Researcher: The target is a phage portal protein from Bacillales, possibly one domain of it.
Target sequence: MSNLTAFFAHNKKQNENIKHAISKKFVDEHGDPIEWEFAPISPERDEELKSESTKRSMIMQGKRKGQYNTDFDHFKYQRLLTVESIVYPNLNDKELQDSYGVMGADALLGKMLTIGEIADASAVAQEVNGYQAELEDMVEEIKN
Starting binder, 66 residues: MSRLARLRERFAPLMPRADPEEVDLVLEYIERKFRDSDSSPEEQFRQAESILFQFLMGRALERLRQ

In silico complex, binder last:
């Protein structure tokens, strides 16, 4: 008889959101950079983002004519993951989007942040979603 | 233009924030990884983009935690 006590839902530790200042251009009433808040996405939502980042194209010539290439867009996936992981500020807020003259959370992020700041947000989004171990493995493989 | 030059151009906005010695190591690793690969040049480039992007994100995360 196995003991499953630690695995019941009420004993599972909650994931913690990560709060991090992403840009010095957004400050509170004291002039301090406001922390952006990141939360993990569900495995089901992650599958949807991966599907949205996959392009299929039909091969039009040669022996493979009529077959499909599948091509995964890593930059698009990382952008979608980052946008979805940000829970504060609310990038889906209509008034916020209107203040930048855009529609959609992805376009809003591009107006609010520089490329370097988006890269920083992407790093936090990867951490909160548990991808840190894969990044550490990559670093170790490269150094060897 | 070589694969390495294309990667440097693609990532130019992030290069000022990166350690140039570490970038060189990643680029050498990429070239070793695909030296005998059967995949197409386009697929190799997209995988190389992913490798370099992930490395830079890992280094950025380490800097943010310090």
């Amino acid at each position: 008889m196995s003991n499953l006590t630690a695995f019941f839902a009420h004993n599972k530790k909650q994931n913690e959101n990560i709060k991090h200042a992403i840009s010095k251009k957004f400050v509170d009433e004291h002039g301090d950079p406001i922390e952006w808040e990141f939360a993990p996405i569900s495995p089901e939502r992650d599958e949807e983002l991966k599907s949205e980042s996959t392009k299929r194209s039909m091969i039009m010539q040669g022996k493979r004519k009529g077959q499909y290439n599948t091509d995964f867009d890593h930059f698009k996936y990382q952008r979608l993951l980052t946008v979805e992981s940000i829970v504060y500020p609310n990038l889906n807020d209509k008034e916020l989007q209107d203040s930048y003259g855009v529609m959609g959370a992805d376009a809003l992020l591009g107006k609010m942040l520089t490329i370097g700041e988006i890269a920083d947000a992407s790093a936090v989004a990867q951490e909160v979603n548990g991808y840190q171990a894969e990044l550490e493995d990559m670093v170790e493989e490269i150094k060897n | 233009m070589s694969r390495l030059a294309r990667l440097r151009e693609r990532f130019a906005p992030l290069m000022p924030r990166a350690d140039p010695e570490e970038v060189d190591l990643v680029l050498e690793y990429i070239e070793r990884k695909f030296r005998d690969s059967d995949s197409s040049p386009e697929e190799q480039f997209r995988q190389a983009e992913s490798i370099l992007f992930q490395f830079l994100m890992g280094r950025a995360l380490e800097r943010l935690r310090q």

Modeller: Every structure and every shift in binding discussed here is a computer model's prediction, not an experimental observation.

Researcher: Trial 1 is M to L at position 57, on the binder's third helix. What happens?

Modeller: It comes out ahead in the prediction and becomes the current lead. The starting design has no pose the model trusts, so there are no old contacts to compare. In the new model, L57 nestles against the target's S122, A123, Q126 and L135. Leucine's compact, nonpolar side chain probably suits that largely nonpolar patch.

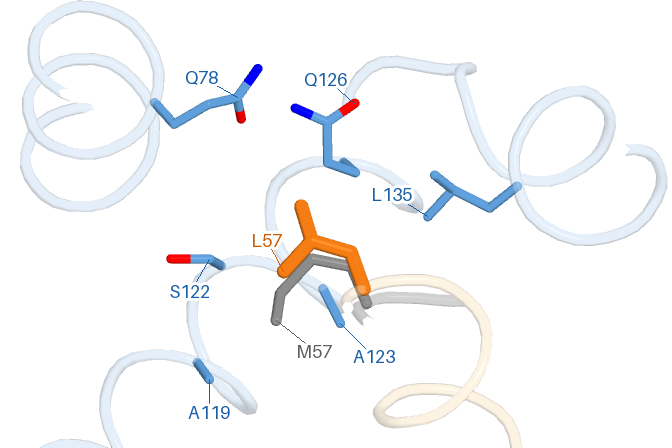
Close-up of M to L at position 57, with the old side chain gray, the new one orange, and target residues including S122, A123, Q126 and L135 blue. Only one of the repeated predictions is pictured each time, with dashes for its possible hydrogen bonds; the text follows the consensus of the predictions, so the two can differ.

Researcher: Trial 2 makes four changes to that lead: V to K at position 26 on helix 2, then F to T at 53, G to V at 58 and R to H at 65, all on helix 3.

Modeller: This one lands far behind in the prediction, and the current lead stays. Before, V26 touches the target's I142, F53 covers F75 and Q78, G58 grazes L135 and V139, and R65 pairs with E127 and E136 and hydrogen-bonds to Q132. Afterwards the model finds no reliable pose, so all of that goes. Placing lysine's charge beside nonpolar I142 is a likely contributor, but the four changes can't be separated.

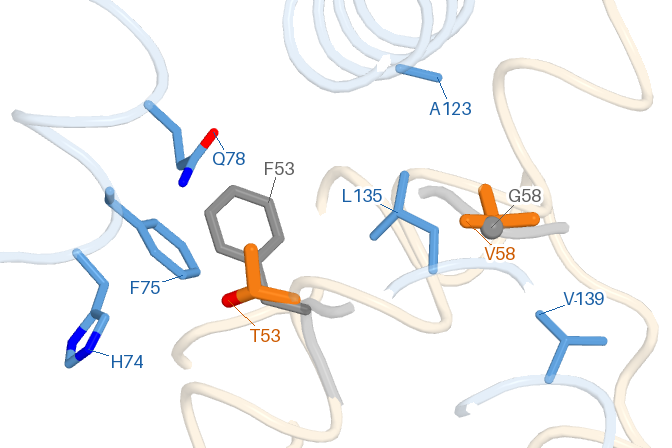
Close-up of F to T at position 53 and G to V at position 58, laid onto the earlier design's pose, with target residues including F75, Q78, L135 and V139.

Researcher: Trial 3 combines R to E at position 10 on helix 1 with F to M at 53 and F to Y at 55 on helix 3.

Modeller: The trio comes out ahead in the prediction and is carried forward. There is a cost: R10 had a salt bridge with the target's D73 and lay against F75, while E10 holds nothing steadily. M53 keeps F75 and Q78 and adds H74. Y55 keeps V139 and I142. Elsewhere, the binder's E62 now pairs with the target's K143. Flexible methionine may fit around H74 and F75 more easily than a rigid ring, though no single change can take the credit.

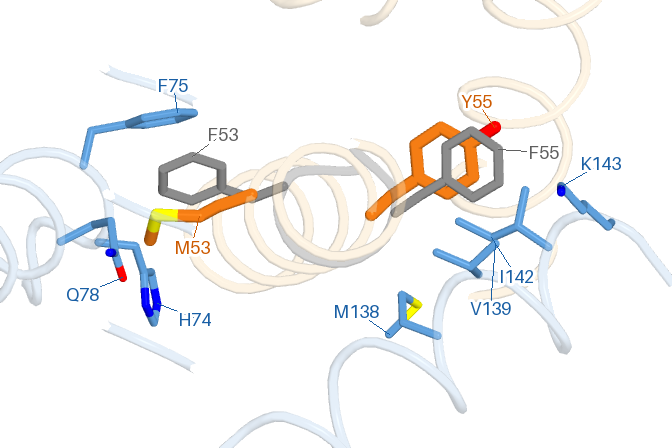
Close-up of F to Y at position 55 and F to M at position 53, with target residues including H74, F75, Q78, V139 and I142.

Researcher: Trial 4 is a single change, Q to A at position 54 on helix 3.

Modeller: Behind in the prediction, so the current lead stays. Q54 reaches both L135 and M138 on the target; A54 reaches only M138. The binder's L61 also loses its contact with L135. The shorter side chain probably leaves that part of the surface less covered.

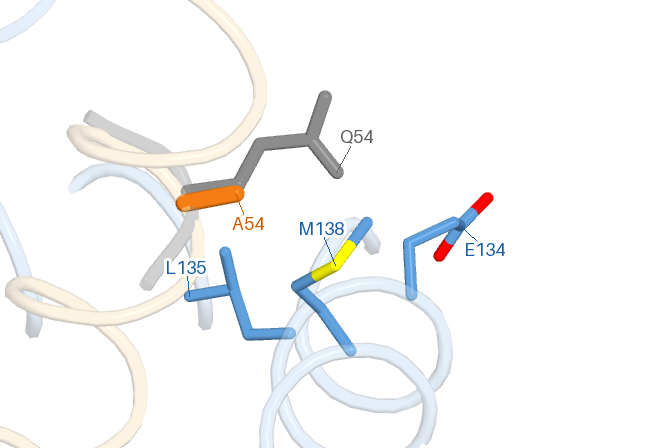
Close-up of Q to A at position 54, with target residues E134, L135 and M138.

Researcher: Trial 5 is R to Q at position 46, near the start of helix 3.

Modeller: That also comes out behind in the prediction and is dropped. R46 forms a salt bridge with the target's D71. Q46 replaces it with a hydrogen bond to D71, and its backbone makes another to H74. Glutamine carries no charge, so the likely loss is the attraction between opposite charges.

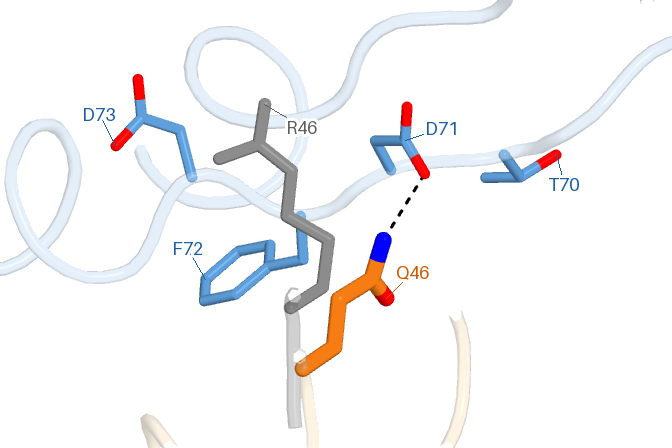
Close-up of R to Q at position 46, with target residues T70, D71, F72 and D73.

Researcher: Trial 6 has four changes: L to A at position 14 on helix 1, M to F at 15 in the loop after it, and Q to A at 54 and R to L at 59 on helix 3.

Modeller: Far ahead in the prediction, and the new current lead. A14 still touches the target's F75, and F15 gains A119. A54 again gives up L135, as it did alone in trial 4, so its cost seems to be outweighed here. R59 lay along V139 but close to K143, another positive charge; L59 keeps V139 without that repulsion, which plausibly helps. The binder's R46 loses its salt bridge with D71. The four changes arrive together, so their shares are unknown.

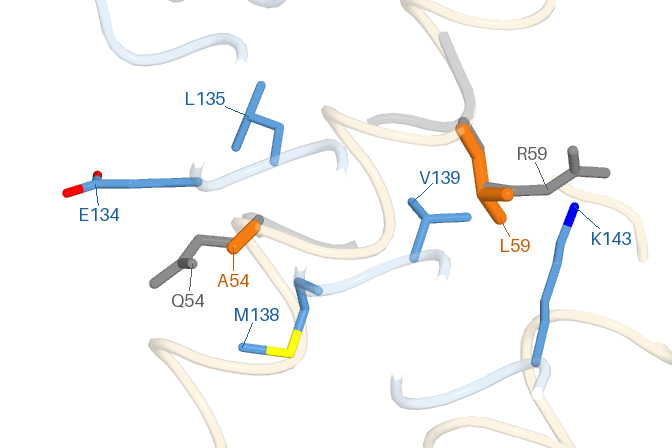
Close-up of Q to A at position 54 and R to L at position 59, with target residues L135, M138, V139 and K143 among those drawn.

Researcher: Trial 7 tries E to R at position 10 and P to V at 13 on helix 1, with M to Y at 53 and L to M at 57 on helix 3.

Modeller: The prediction puts it far behind, and the current lead stays. Most contacts survive: R10 still meets the target's F75, and V13 still only grazes I115. Y53 gives up F75 for Q78, while M57 gives up Q78. These are modest differences, and they don't explain so large a drop.

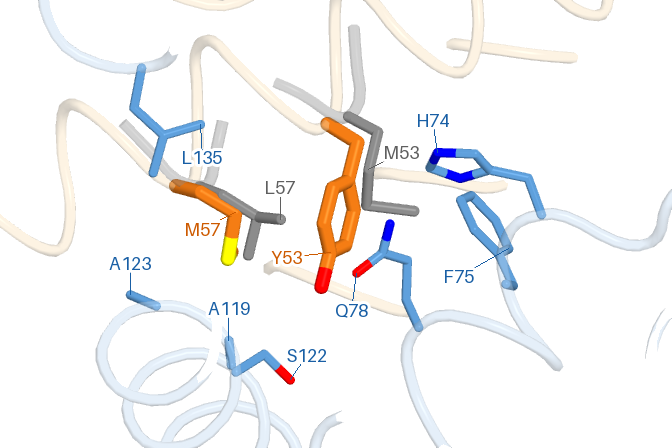
Close-up of L to M at position 57 and M to Y at position 53, with target residues including H74, F75, Q78, S122 and L135.

Researcher: Trial 8 pairs R to H at position 46 with I to M at 51, both on helix 3.

Modeller: Again far behind in the prediction, so neither change is kept. R46 by now only brushes the target's T70, D71 and H74, and H46 brushes D71 and H74. I51 and M51 both sit against M138. The contacts hardly change, so they leave the result unexplained.

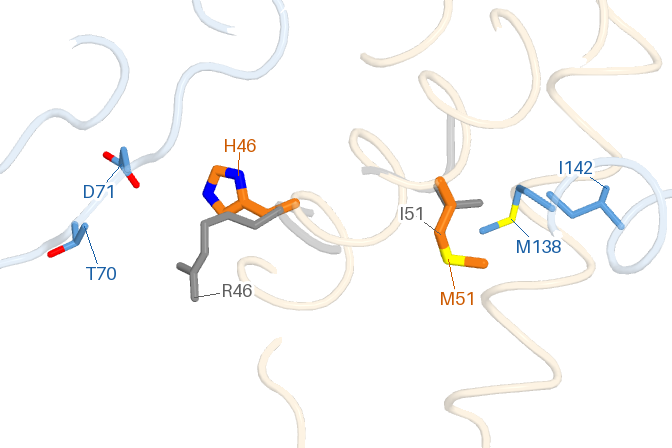
Close-up of R to H at position 46 and I to M at position 51, with target residues T70, D71, M138 and I142.

Researcher: Trial 9 changes F to L at position 11 on helix 1, V to L at 26 on helix 2, and M to F at 53 and L to A at 61 on helix 3.

Modeller: It falls far behind in the prediction, with no dependable pose, and the current lead stands. The contacts at stake are F11 with the target's F75, V26 with I142, M53 with H74 and F75, and L61 with A123 and E127. Cutting L61 down to alanine removes much nonpolar surface, a possible factor, but the changes can't be told apart.

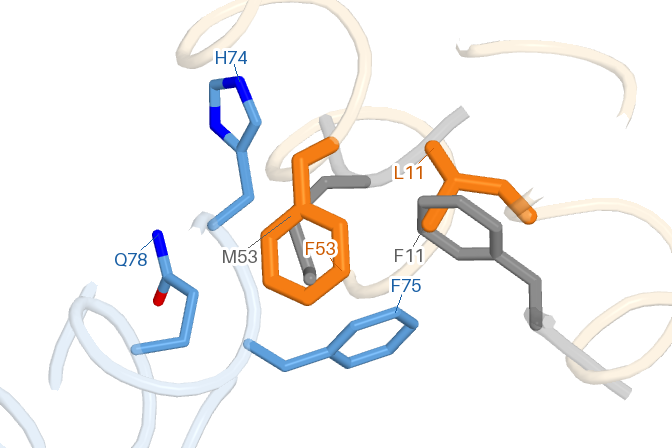
Close-up of M to F at position 53 and F to L at position 11, with target residues H74, F75 and Q78.

Researcher: Trial 10 is L to W at position 25 on helix 2, together with A to T at 60 on helix 3.

Modeller: This pair comes out ahead in the prediction and becomes the current lead. L25 barely met the target's I142, whereas W25 lies against K143. A60 only skimmed A119, D120 and A123; T60 sits firmly against D120 and A123. The binder's F15 also reaches F75, R17 moves from G116 to D120, and E42 pairs with R64. Larger side chains probably fill space at both positions, but the trial doesn't say which matters more.

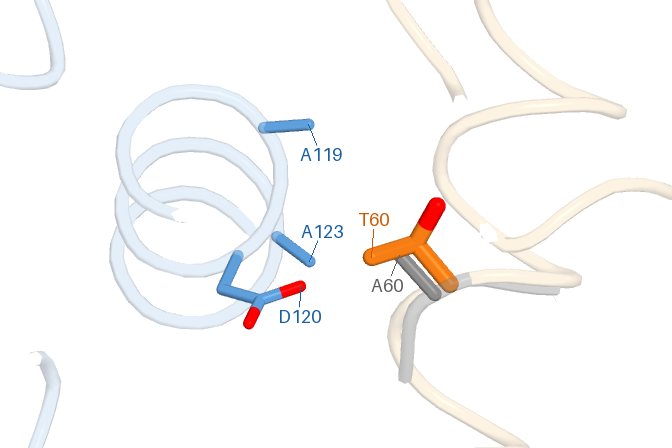
Close-up of A to T at position 60, with target residues A119, D120 and A123.

Researcher: Trial 11 changes E to Q at position 10 on helix 1, and A to M at 54 and L to N at 59 on helix 3.

Modeller: Far behind in the prediction; the current lead stays. Q10 keeps the target's F75, and M54 even adds E134 and L135 to M138. N59, however, only grazes V139, where L59 sat snugly. A polar side chain is a poor match for valine, which may be part of the reason. W25 also loses K143.

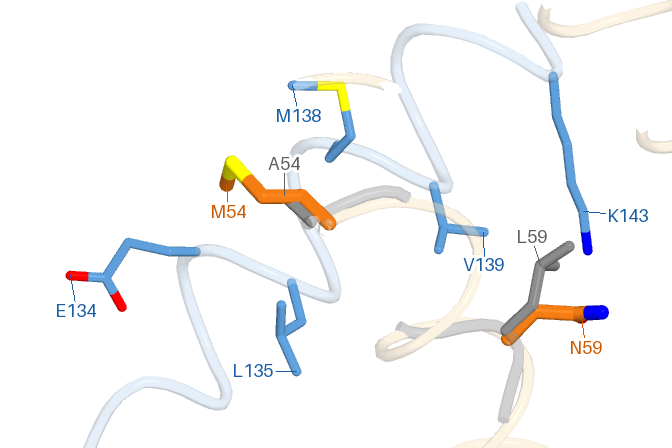
Close-up of A to M at position 54 and L to N at position 59, with target residues including E134, L135, M138 and V139.

Researcher: Trial 12 is A to S at position 12 on helix 1, plus E to A at 42, at the start of helix 3.

Modeller: The pair comes out behind in the prediction and is set aside. Position 12 has no steady contact before or after. E42 had a salt bridge with the target's R64, and A42 touches nothing steadily. Losing a negative charge beside arginine is the likelier cost, though A12S can't be ruled out.

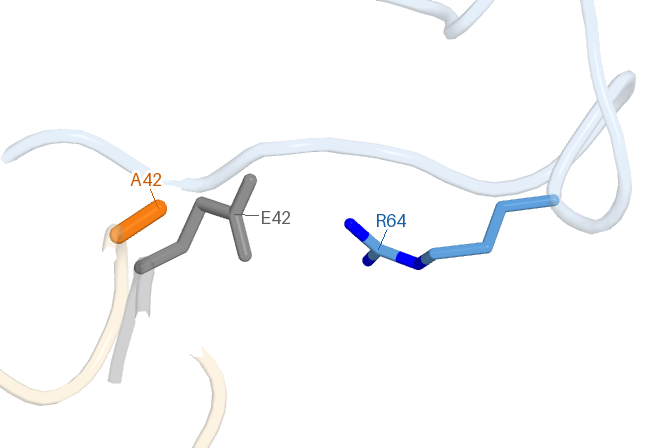
Close-up of E to A at position 42, with target residue R64.

Researcher: Trial 13 is E to T at position 49 on helix 3, alone.

Modeller: One change, yet far behind in the prediction, so E49 remains. Both E49 and T49 rest against the target's H74. Elsewhere, the binder's F15 loses F75, R17 trades D120 for G116, and R65 loses a hydrogen bond to H20. Threonine is shorter and uncharged, but the contacts don't show why the drop is so large.

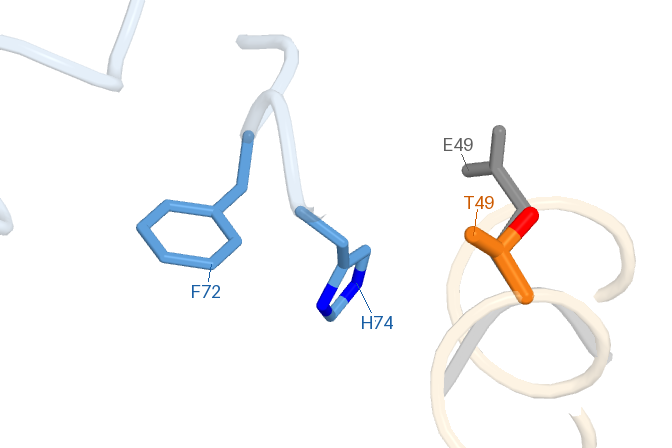
Close-up of E to T at position 49, with target residues F72 and H74.

Researcher: Trial 14 returns to R to Q at position 46, now on the newer lead.

Modeller: This time it comes out level in the prediction, and the current lead is kept. R46 here only skims the target's T70 and H74, while Q46 hydrogen-bonds to D71. In trial 5 the same change gave up a salt bridge; here there is none to lose, which probably explains the milder result.

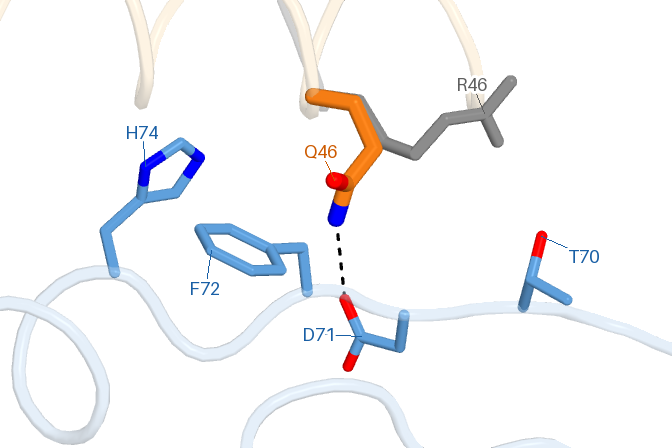
Close-up of R to Q at position 46, with target residues T70, D71, F72 and H74.

Researcher: Trial 15 makes four changes on helix 3: M to F at position 53, Y to R at 55, L to E at 57 and L to V at 59.

Modeller: Far behind in the prediction, again without a trustworthy pose, so the current lead holds. The contacts no longer supported are M53 with the target's H74, F75 and Q78; Y55 with V139 and I142; L57 with its patch from Q78 to L135; and L59 with V139. Charged side chains at 55 and 57 would face mostly nonpolar neighbours, a probable problem, though the shares stay unknown.

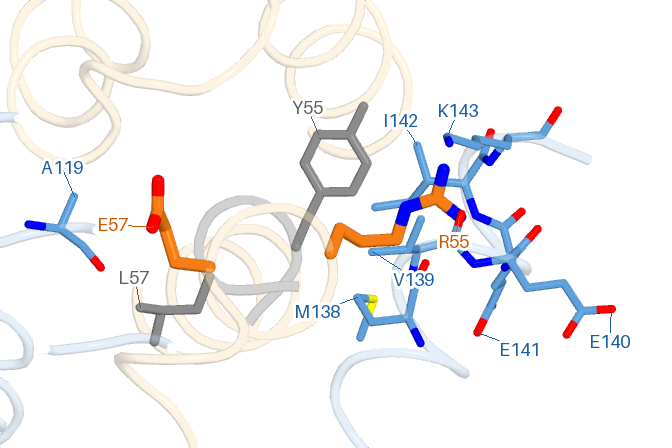
Close-up of L to E at position 57 and Y to R at position 55, laid onto the earlier design's pose, with target residues including A119, M138, V139 and I142.

Researcher: Trial 16 is E to D at position 42.

Modeller: No real difference in the prediction, and the current lead stays. E42's salt bridge with the target's R64 weakens to a light touch from D42. Aspartate is shorter but still negative, so keeping the charge near R64 may be enough.

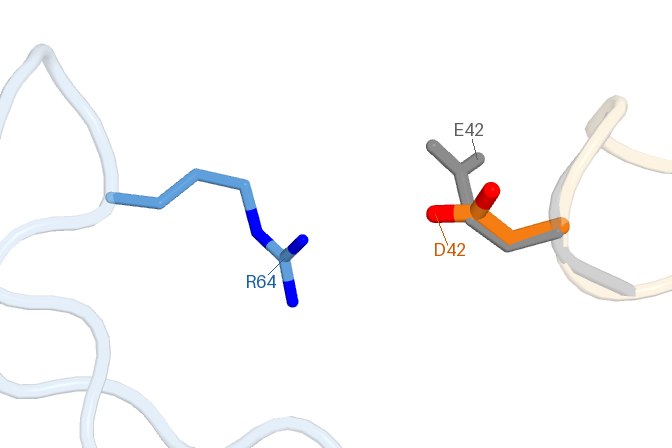
Close-up of E to D at position 42, with target residue R64.

Researcher: Trial 17 combines M to E at position 1, in the loose start of the chain, with E to T at 49 and S to G at 50 on helix 3.

Modeller: It comes out far behind in the prediction and is not kept. Position 1 touches nothing steadily either way, T49 still meets the target's H74, and G50 grazes H74 as S50 did. E42 loses its salt bridge with R64. E to T at 49 did just as badly alone in trial 13, so it is the natural suspect, but the local contacts again don't reveal why.

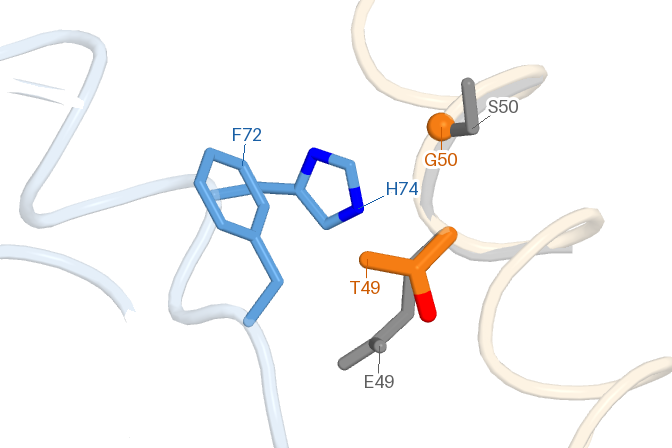
Close-up of E to T at position 49 and S to G at position 50, with target residues F72 and H74.

Researcher: Trial 18 is E to D at position 22 on helix 2, with R to Q at 46 and S to G at 50 on helix 3.

Modeller: Level in the prediction, so the current lead is unchanged. Position 22 has no steady contact in either version. Q46 sits against the target's D71, and its side chain hydrogen-bonds to the backbone of F72. G50's own backbone bonds to H74. Against that, F15 loses F75 and W25 loses K143, so gains and losses may roughly cancel.

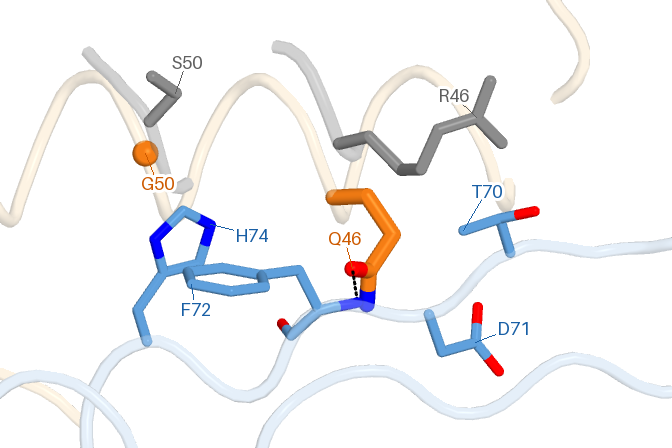
Close-up of R to Q at position 46 and S to G at position 50, with target residues T70, D71, F72 and H74.

Researcher: Which design is best overall, and what does this target want from a binder?

Modeller: The best is the lead set in trial 10, predicted to be far ahead of the start.
Final binder: MSRLARLREEFAPAFPRADPEEVDWVLEYIERKFRDSDSSPEEQFRQAESILMAYLLGLTLERLRQ

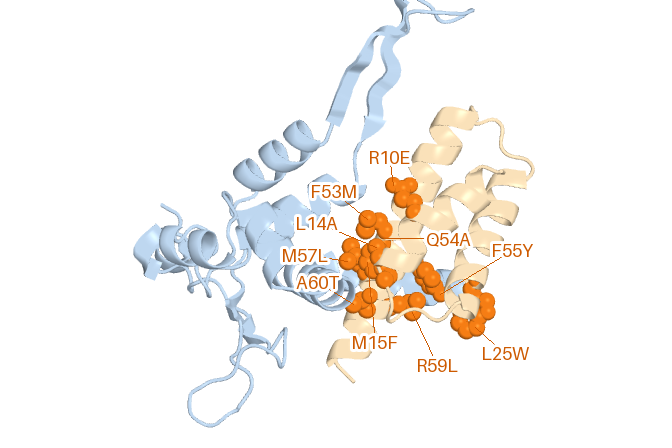
The whole final complex, with the target pale blue, the binder pale orange, and side chains that differ from the start shown as orange spheres.

Modeller: The predictions favor a third helix with a nonpolar face. Leucine at 57 has the clearest support, since M to L there comes out ahead alone; it covers the target's Q78, S122, A123, Q126 and L135. Leucine at 59 suits V139, and leucine at 61 lies along A123, E127 and Q132. Methionine at 53 suits H74, F75 and Q78, and every replacement tried there sits in a group that falls far behind. Tyrosine at 55 covers V139 and I142. From the other side, F11, A14 and F15 gather around F75, while V26 meets I142.

Charge belongs at the rim, matched to its partner: E62 with K143, R65 with E127, R17 with D120, and an acid at 42 near R64. Keep glutamate at 49, even though the contacts don't explain its value. Position 46 is more tolerant: glutamine costs something only where arginine holds its salt bridge with D71.

What to avoid is charged or polar side chains at 26, 55, 57 and 59, and trimming 61. Those warnings come from grouped changes, so they are reasonable expectations rather than isolated effects. Position 54 depends on its surroundings: alanine falls behind alone but belongs to the best design.